An arginine on a strand, close to a loop rich in positive charge, marks this site on a Deinococcus protein containing a translation elongation factor EF-Tu/EF1A C-terminal domain. The binder is an antibody Fv. Every structure and effect on binding here is a computed estimate, and none has been measured.

Target sequence: MQENRGKEQPDVAAEISYLSPDRGRKSGIQSGAWSHLHYQNETWHVWQHFKDTAWVWPGETHTVYLSFQYPLLQVGRLDVGTTFVLVEGARVVAYGKVTQLLHLAENTEQQRTSPFQEVQE

Starting antibody: VH: EVQLVESGGVVVQPGGSLRLSCAASGFTIELYSMSWVRQAPGKGLEWVSLIFNEGNLIYYADSVKGRFTISRDNSKNSLYLQMSSLRAEDTALYYCASVDYDDDNYYYSAMAVWGKGTTVTVSS VL: DIQMTQSPSSLSASVGDRVTITCQASQVIDNYLNWYQQKPGKAPKLLIYDATSLHTGVPSRFSGSGSGTDFTFTISSLQPEDIATYYCQQVYGYPFTFGPGTKVDIK

Predicted complex (target, then binder):
Amino acid sequence: MQENRGKEQPDVAAEISYLSPDRGRKSGIQSGAWSHLHYQNETWHVWQHFKDTAWVWPGETHTVYLSFQYPLLQVGRLDVGTTFVLVEGARVVAYGKVTQLLHLAENTEQQRTSPFQEVQE
Amino acid sequence: EVQLVESGGVVVQPGGSLRLSCAASGFTIELYSMSWVRQAPGKGLEWVSLIFNEGNLIYYADSVKGRFTISRDNSKNSLYLQMSSLRAEDTALYYCASVDYDDDNYYYSAMAVWGKGTTVTVSS
Amino acid sequence: DIQMTQSPSSLSASVGDRVTITCQASQVIDNYLNWYQQKPGKAPKLLIYDATSLHTGVPSRFSGSGSGTDFTFTISSLQPEDIATYYCQQVYGYPFTFGPGTKVDIK
Repeated sequence: MQENRGKEQPDVAAEISYLSPDRGRKSGIQSGAWSHLHYQNETWHVWQHFKDTAWVWPGETHTVYLSFQYPLLQVGRLDVGTTFVLVEGARVVAYGKVTQLLHLAENTEQQRTSPFQEVQE
Repeated sequence: EVQLVESGGVVVQPGGSLRLSCAASGFTIELYSMSWVRQAPGKGLEWVSLIFNEGNLIYYADSVKGRFTISRDNSKNSLYLQMSSLRAEDTALYYCASVDYDDDNYYYSAMAVWGKGTTVTVSS
Repeated sequence: DIQMTQSPSSLSASVGDRVTITCQASQVIDNYLNWYQQKPGKAPKLLIYDATSLHTGVPSRFSGSGSGTDFTFTISSLQPEDIATYYCQQVYGYPFTFGPGTKVDIK
């Protein structure tokens, strides 16, 4: 499992709208949560970190920092304006849109120079 | 009472088409992710297809891709499987099932509610 | 596609015996594994999700363990009503796949 880079070194920022409790999650999400992000027919593992709160709740919209488990595999696919869903099992729980590329390029360059390095979990 | 009832299974010739239905009662199907699973006579379970709660993600087993289409009609509280180009190996009991399992904090892909199944026989 | 195997394919045991069924995935699937019970002529019933968690209402004699590629399903004390075929299912990746099943019978 790749190291969680938190707020300090996220790959991107996104605006994420969480579905209301009747359609999505029933409980809140703590900053640092491990999540599944689906776009362009593939599902990826990410960590979510919130800019100005420790928790977000169903029905809310927030700016969220995202760190991918494998940022190198996002090159050429992920850009400002890319839309995605967050899923839990076989269920959509949120909709999102990338608003800013932060450290994605820097983080993909690090991954290229250490392709078989053992990952922290 | 929460219940799923499949229908539409009949004997059909190879190359034919058939639509299976799954009617839900005791809950609103629109709010759930749903799946079809089949079981050939004397054989094990084979997952066929799945449609997410929001309707925007759909997956198929390789053996049915391009021939089967999963869909839902919320006004009828029903799930469908449109089958075409049917083959002898499609002969099976077809179940519909929920796919969302909520253990209070997270949704898991686990099939907690099943129908009784409807039998499709593909025979010359 | 992720292939699932189960062992044994069938077994017979006495009431009160400990029964163990194994399930193996062709690649790492973390904990994304379910166990189902199917009694003759009936639809499958979910017993265990997320490899180790009991579904609501399932008797405590049923348990699951393992992670990664190797998983174990245990009935601590076999009862007459446990005559069934048991299936594992991976839900790590699409297409979802079931194991071939293990038929459990009473001597």

Numbering runs sequentially along each chain. The arginine is target Arg91, and the starting design is the current lead.

What do heavy-chain Ser33Glu and Tyr59Val do? Predicted binding is greatly reduced, and no reliable pose emerges. Ser33 hydrogen-bonds to the backbone of target Ala90, where a longer, charged side chain may not fit. Tyr59 only grazes target His38.

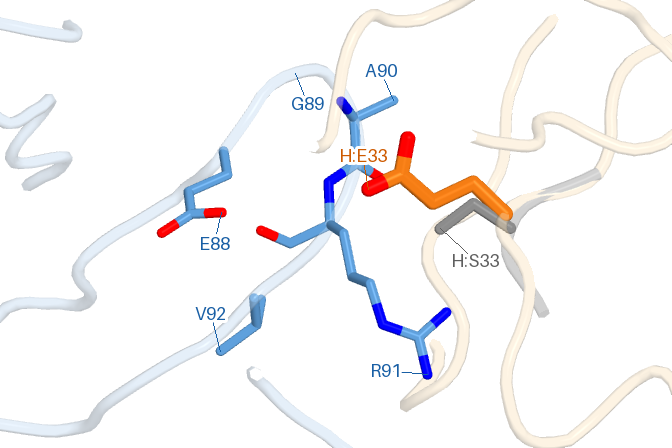
Heavy-chain Ser33Glu on the earlier pose near target Ala90 and Arg91, with the old side chain gray, the new orange and the target blue. In every panel, a dashed line is a polar contact in that particular model; the text goes by what most predictions agree on, which may be fewer bonds.

How do heavy-chain Leu31Val and Asn53Glu fare? They score far below the current lead, with no dependable pose. Leu31 bonds to target Arg91 through its backbone, while Asn53 bonds to the backbone of target Arg23 and Val92. Glutamate cannot donate hydrogen bonds as asparagine can, which may matter.

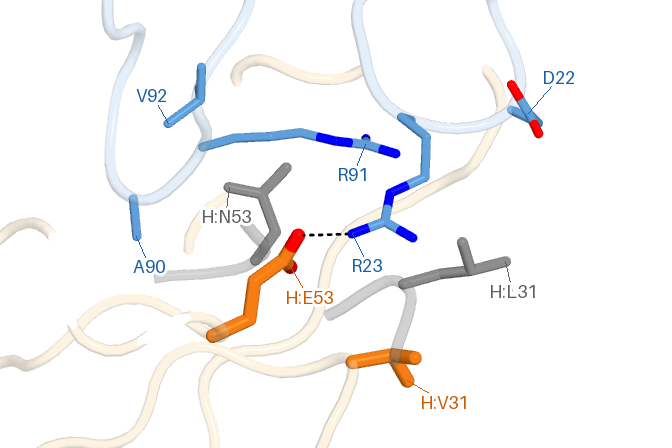
Heavy-chain Asn53Glu and Leu31Val near target Arg23, Arg91 and Val92.

What about heavy-chain Val99His, Asp100Asn and Asp104Leu? They are expected to hurt badly, leaving the pose uncertain. Val99 and Asp104 hardly reach the target, but Asp100 forms a salt bridge with target Arg91. Removing negative charge beside this positive patch is a plausible cause.

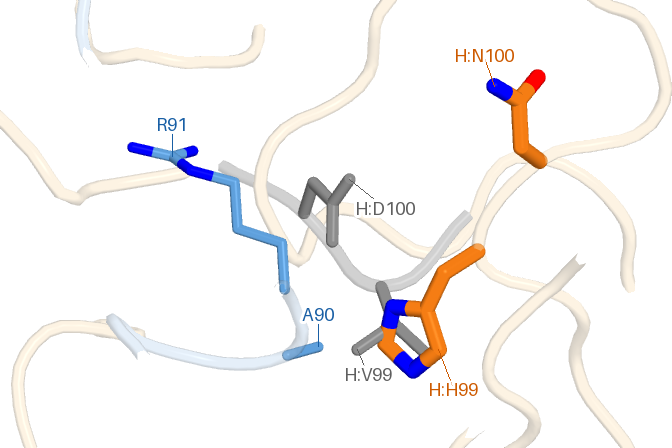
Heavy-chain Val99His and Asp100Asn near target Ala90 and Arg91.

And heavy-chain Glu30Tyr with Tyr59Phe? The pair comes out far behind in the prediction, again without a trustworthy pose. The original residues merely brush target Arg23 and His38, respectively, so contacts do not explain the drop.

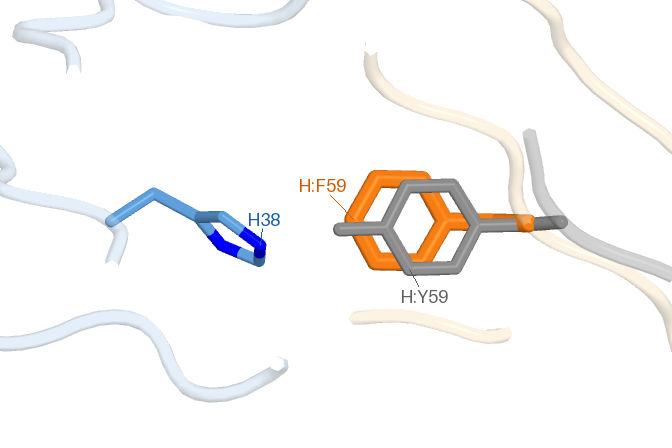
Heavy-chain Tyr59Phe beside target His38.

What follows from heavy-chain Leu31Tyr and Tyr107Gly? Predicted binding is improved, and this becomes the current lead. Tyr31 keeps the backbone bond to target Arg91 and adds contact with target Asp22 and Arg23. Gly107 gives up tyrosine's broad network, including bonds to target Gly24, Lys26, Glu88 and Gly89. Meanwhile heavy-chain Asp103 engages target Arg25, Lys26 and Ser27. Removing the ring may let the CDR-H3 loop resettle, though neither mutation is tested alone.

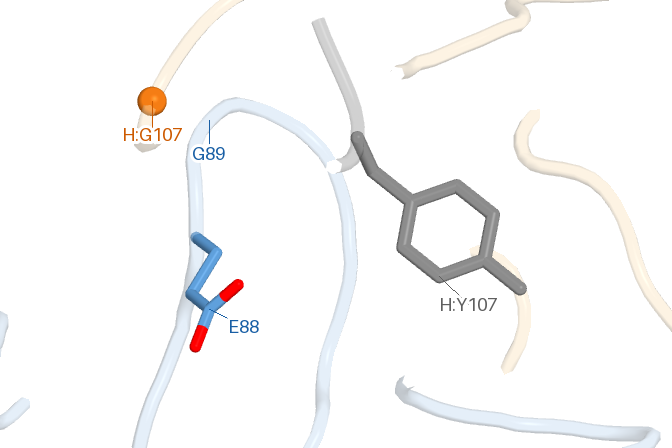
Heavy-chain Tyr107Gly near target Glu88 and Gly89, with the old binder laid onto the new pose.

Where do heavy-chain Leu50Thr, Phe52Tyr and Ser109Met take the design? It is predicted to bind more weakly. Tyr52 adds a bond to the backbone of target Gly89, but Thr50 loses contact with target Ala90, and Met109 trades serine's bond to Ala90 for nonpolar contact. Those losses may outweigh the gain.

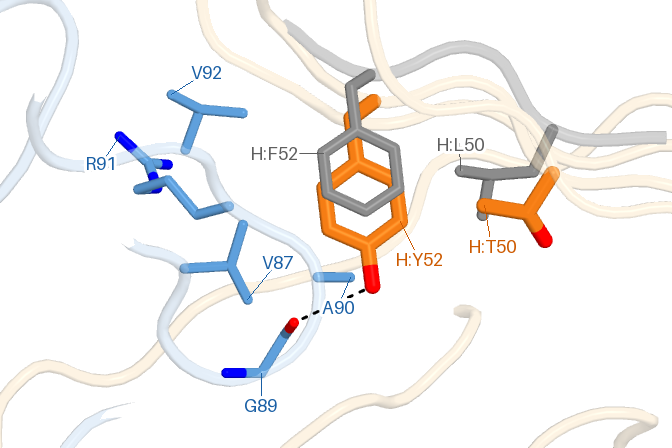
Heavy-chain Phe52Tyr and Leu50Thr near target Val87, Gly89 and Ala90.

What happens with heavy-chain Tyr31Leu, Tyr101Pro and Asp103Glu? The variant scores far below the current lead. Leu31 retains only target Arg23, Pro101 loses target Arg91, and Glu103 drops aspartate's bonds to target Lys26 and Ser27. The charge at 103 is unchanged, so length may matter there.

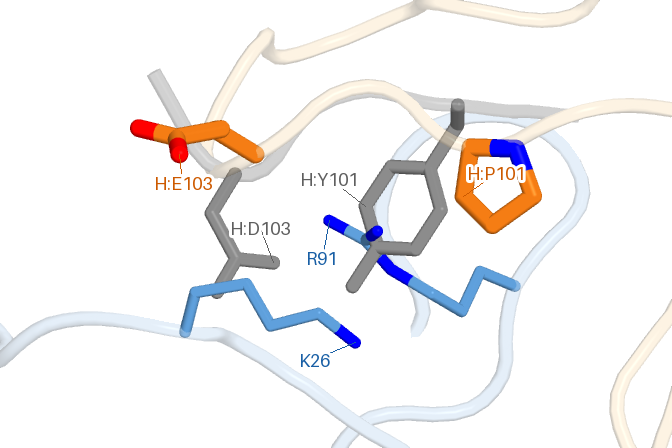
Heavy-chain Asp103Glu and Tyr101Pro near target Lys26 and Arg91, with the old binder laid onto the new pose.

How do heavy-chain Glu54Ile and Tyr101Gln compare? Predicted binding is reduced. Gln101 still lies against target Arg91. Ile54 touches target Val92 and Tyr95 but cannot make glutamate's salt bridge to target Arg23 or its hydrogen bond to Tyr95, the likelier loss.

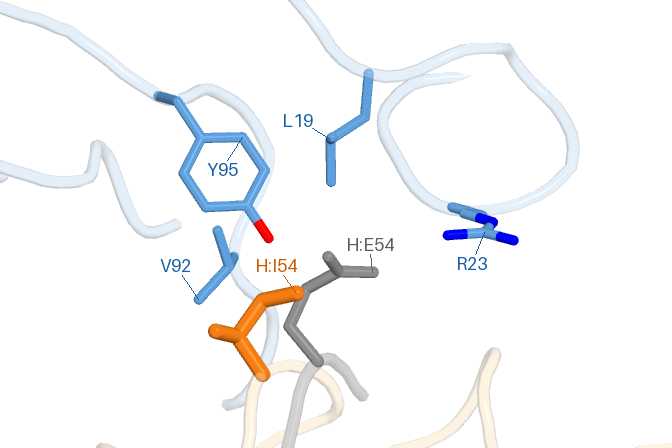
Heavy-chain Glu54Ile among target Leu19, Arg23, Val92 and Tyr95.

What if heavy-chain Tyr31Leu and Tyr101Pro come without a change at 103? They land far behind in the prediction, so the earlier drop does not require Asp103Glu. Leu31 only skims target Asp22, Arg23 and Arg91. Pro101 reaches Arg91 here, but its rigid ring may distort CDR-H3.

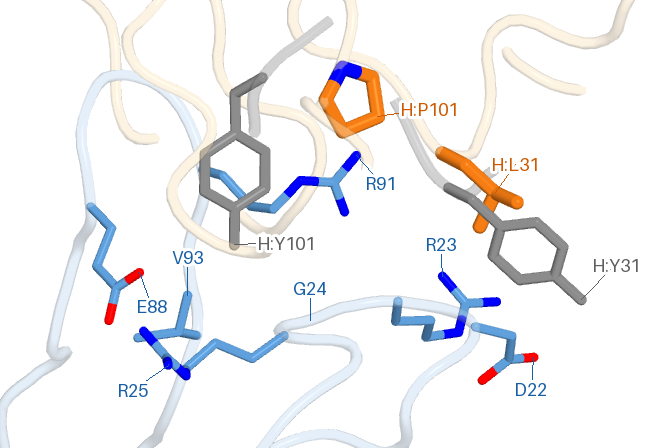
Heavy-chain Tyr101Pro and Tyr31Leu near target Asp22, Arg23 and Arg91.

What comes of heavy-chain Phe52Leu and Tyr59Met? Much weaker binding is predicted. Leu52 keeps target Val87, Ala90 and Val92 but loses Arg91, and the pose shifts. A flat ring may cover this patch better. Position 59 stays marginal, though its role cannot be excluded.

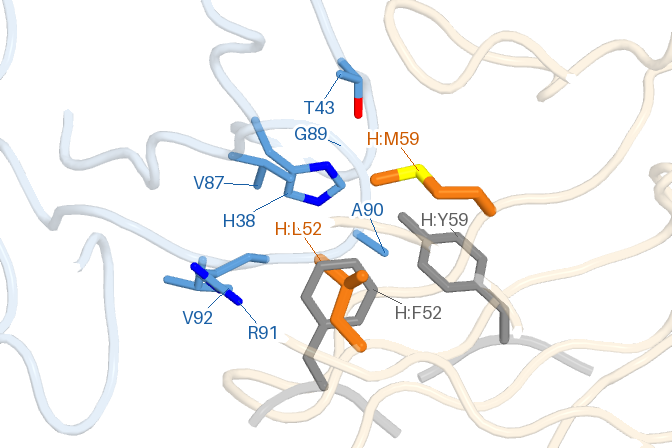
Heavy-chain Phe52Leu and Tyr59Met near target His38, Val87 and Arg91.

What does a step with heavy-chain Asn56Asp, Tyr106Leu and Ser109Asp bring? It is expected to hurt considerably. Asp56 and Asp109 preserve bonds to target Tyr95 and Ala90, respectively, while Leu106 leaves target Trp34 and Glu88. The pose moves and heavy-chain Asp103 loses part of its hold, perhaps because charge at 109 sits poorly against the target's Gly89 and Ala90.

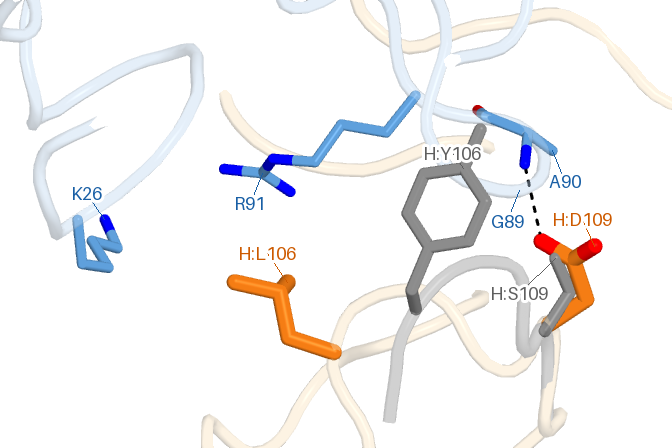
Heavy-chain Tyr106Leu and Ser109Asp near target Lys26, Gly89 and Ala90, with the old binder laid onto the new pose.

How about heavy-chain Tyr32Trp and Tyr108Phe? Predicted binding is essentially unchanged, and the current lead stays. Position 32 makes no lasting contact and 108 only brushes the target around Gly89, so these aromatic swaps probably disturb little.

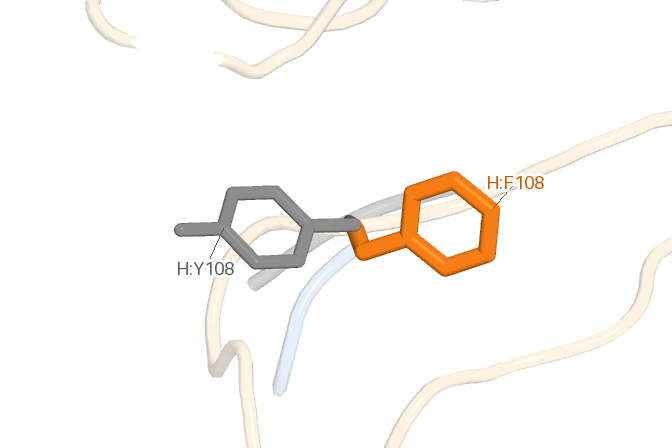
Heavy-chain Tyr108Phe, with no target residue close enough to draw.

What is the effect of heavy-chain Leu50Val, Asn56Met and Tyr106Ala? They score far below the current lead. Val50 no longer reaches target Ala90, Met56 loses the bond to target Tyr95, and Ala106 leaves target Trp34 and Glu88. The blame cannot be divided among them.

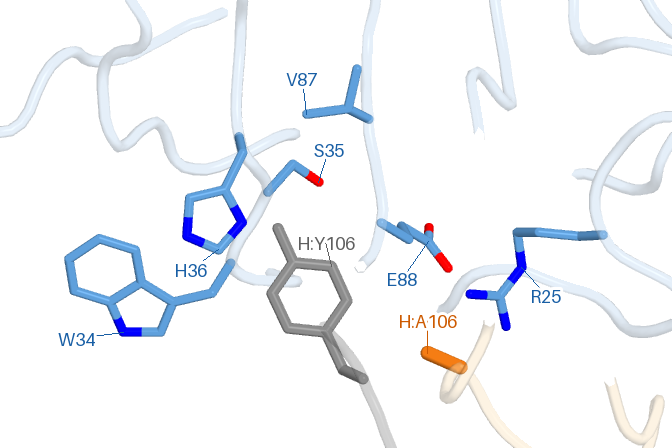
Heavy-chain Tyr106Ala near target Trp34 and Glu88.

Suppose heavy-chain Tyr31Leu, Val99Pro and Tyr101Pro come together? Predicted binding falls sharply. Leu31 keeps tyrosine's contacts this time, but neither proline holds the target. The pose shifts, and heavy-chain Ser33 and Asn53 lose bonds to the backbone of target Ala90 and Arg23, respectively. This points toward the prolines reshaping CDR-H3.

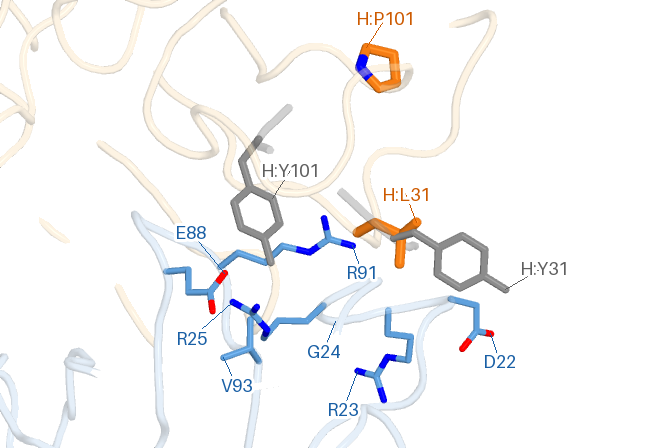
Heavy-chain Tyr31Leu and Tyr101Pro near target Asp22, Arg23 and Arg91.

How do heavy-chain Ser33Thr, Tyr101Arg and Tyr108Gly perform? They come out far behind in the prediction. Thr33 keeps the bond to target Ala90, Gly108 loses its faint contact, and light-chain Tyr32 meets target His36. Arg101 gains bonds to the backbone of target Pro21, Asp22 and Gly24, but puts positive charge beside target Arg91, which may cancel the benefit.

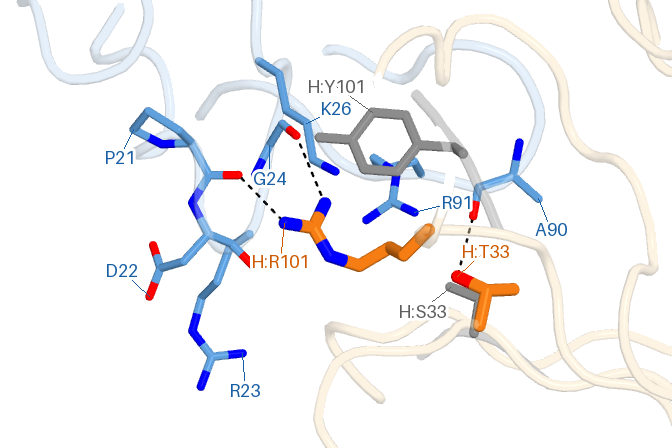
Heavy-chain Tyr101Arg and Ser33Thr near target Asp22, Ala90 and Arg91, with the old binder laid onto the new pose.

What do heavy-chain Tyr31His, Tyr32Ile and Tyr106Glu produce? The variant is predicted to bind more tightly and becomes the current lead. His31 keeps only target Arg23, and Ile32 makes no lasting contact. Glu106 exchanges contact with target Trp34 and Glu88 for a backbone-to-backbone bond with target Gly89. Its charge may suit the positive loop nearby, but the contacts do not clearly explain the gain.

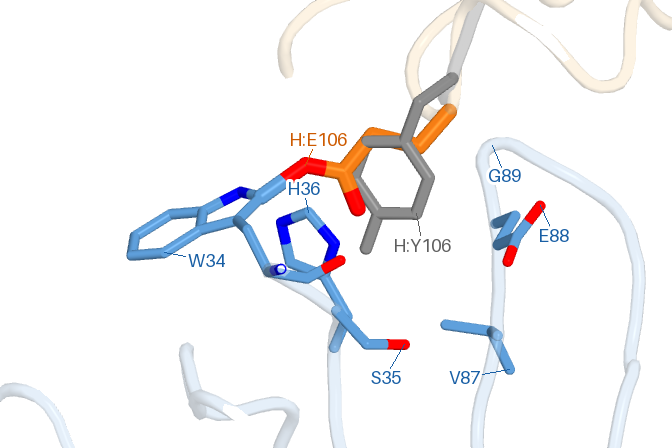
Heavy-chain Tyr106Glu near target Trp34, Glu88 and Gly89.

This design is the best overall, scoring far above the start with a confidently predicted interface. It carries heavy-chain Leu31His, Tyr32Ile, Tyr106Glu and Tyr107Gly.

Final antibody: VH: EVQLVESGGVVVQPGGSLRLSCAASGFTIEHISMSWVRQAPGKGLEWVSLIFNEGNLIYYADSVKGRFTISRDNSKNSLYLQMSSLRAEDTALYYCASVDYDDDNEGYSAMAVWGKGTTVTVSS VL: DIQMTQSPSSLSASVGDRVTITCQASQVIDNYLNWYQQKPGKAPKLLIYDATSLHTGVPSRFSGSGSGTDFTFTISSLQPEDIATYYCQQVYGYPFTFGPGTKVDIK

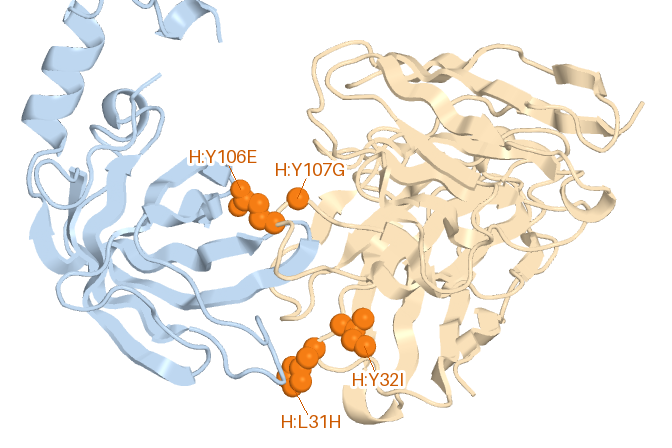
The final complex, with the target pale blue, the binder pale orange and side chains that differ from the start as orange spheres.

The predictions favor a heavy chain that surrounds target Ala90 and Arg91, with small hydrogen-bonding serines at 33 and 109, leucine at 50, and aromatic rings at 52 and 101. They favor acids facing the target's arginines: heavy-chain Glu54 for Arg23, and Asp103, which in the final pose pairs with Arg91 and binds the loop from Arg25 to Ser27. Heavy-chain Asn53 and Asn56 supply hydrogen bonds to the target's backbone and Tyr95. Heavy-chain 31 and 32 accept several side chains, and neither 106 nor 107 needs a ring.

Because mutations always come in groups, the cautions are inferences. The predictions disfavor proline in CDR-H3, positive charge beside target Arg91, added acids at heavy-chain 33, 53 or 109, and shorter side chains at 50. Even heavy-chain Tyr59, which hardly contacts the target, looks safer left alone.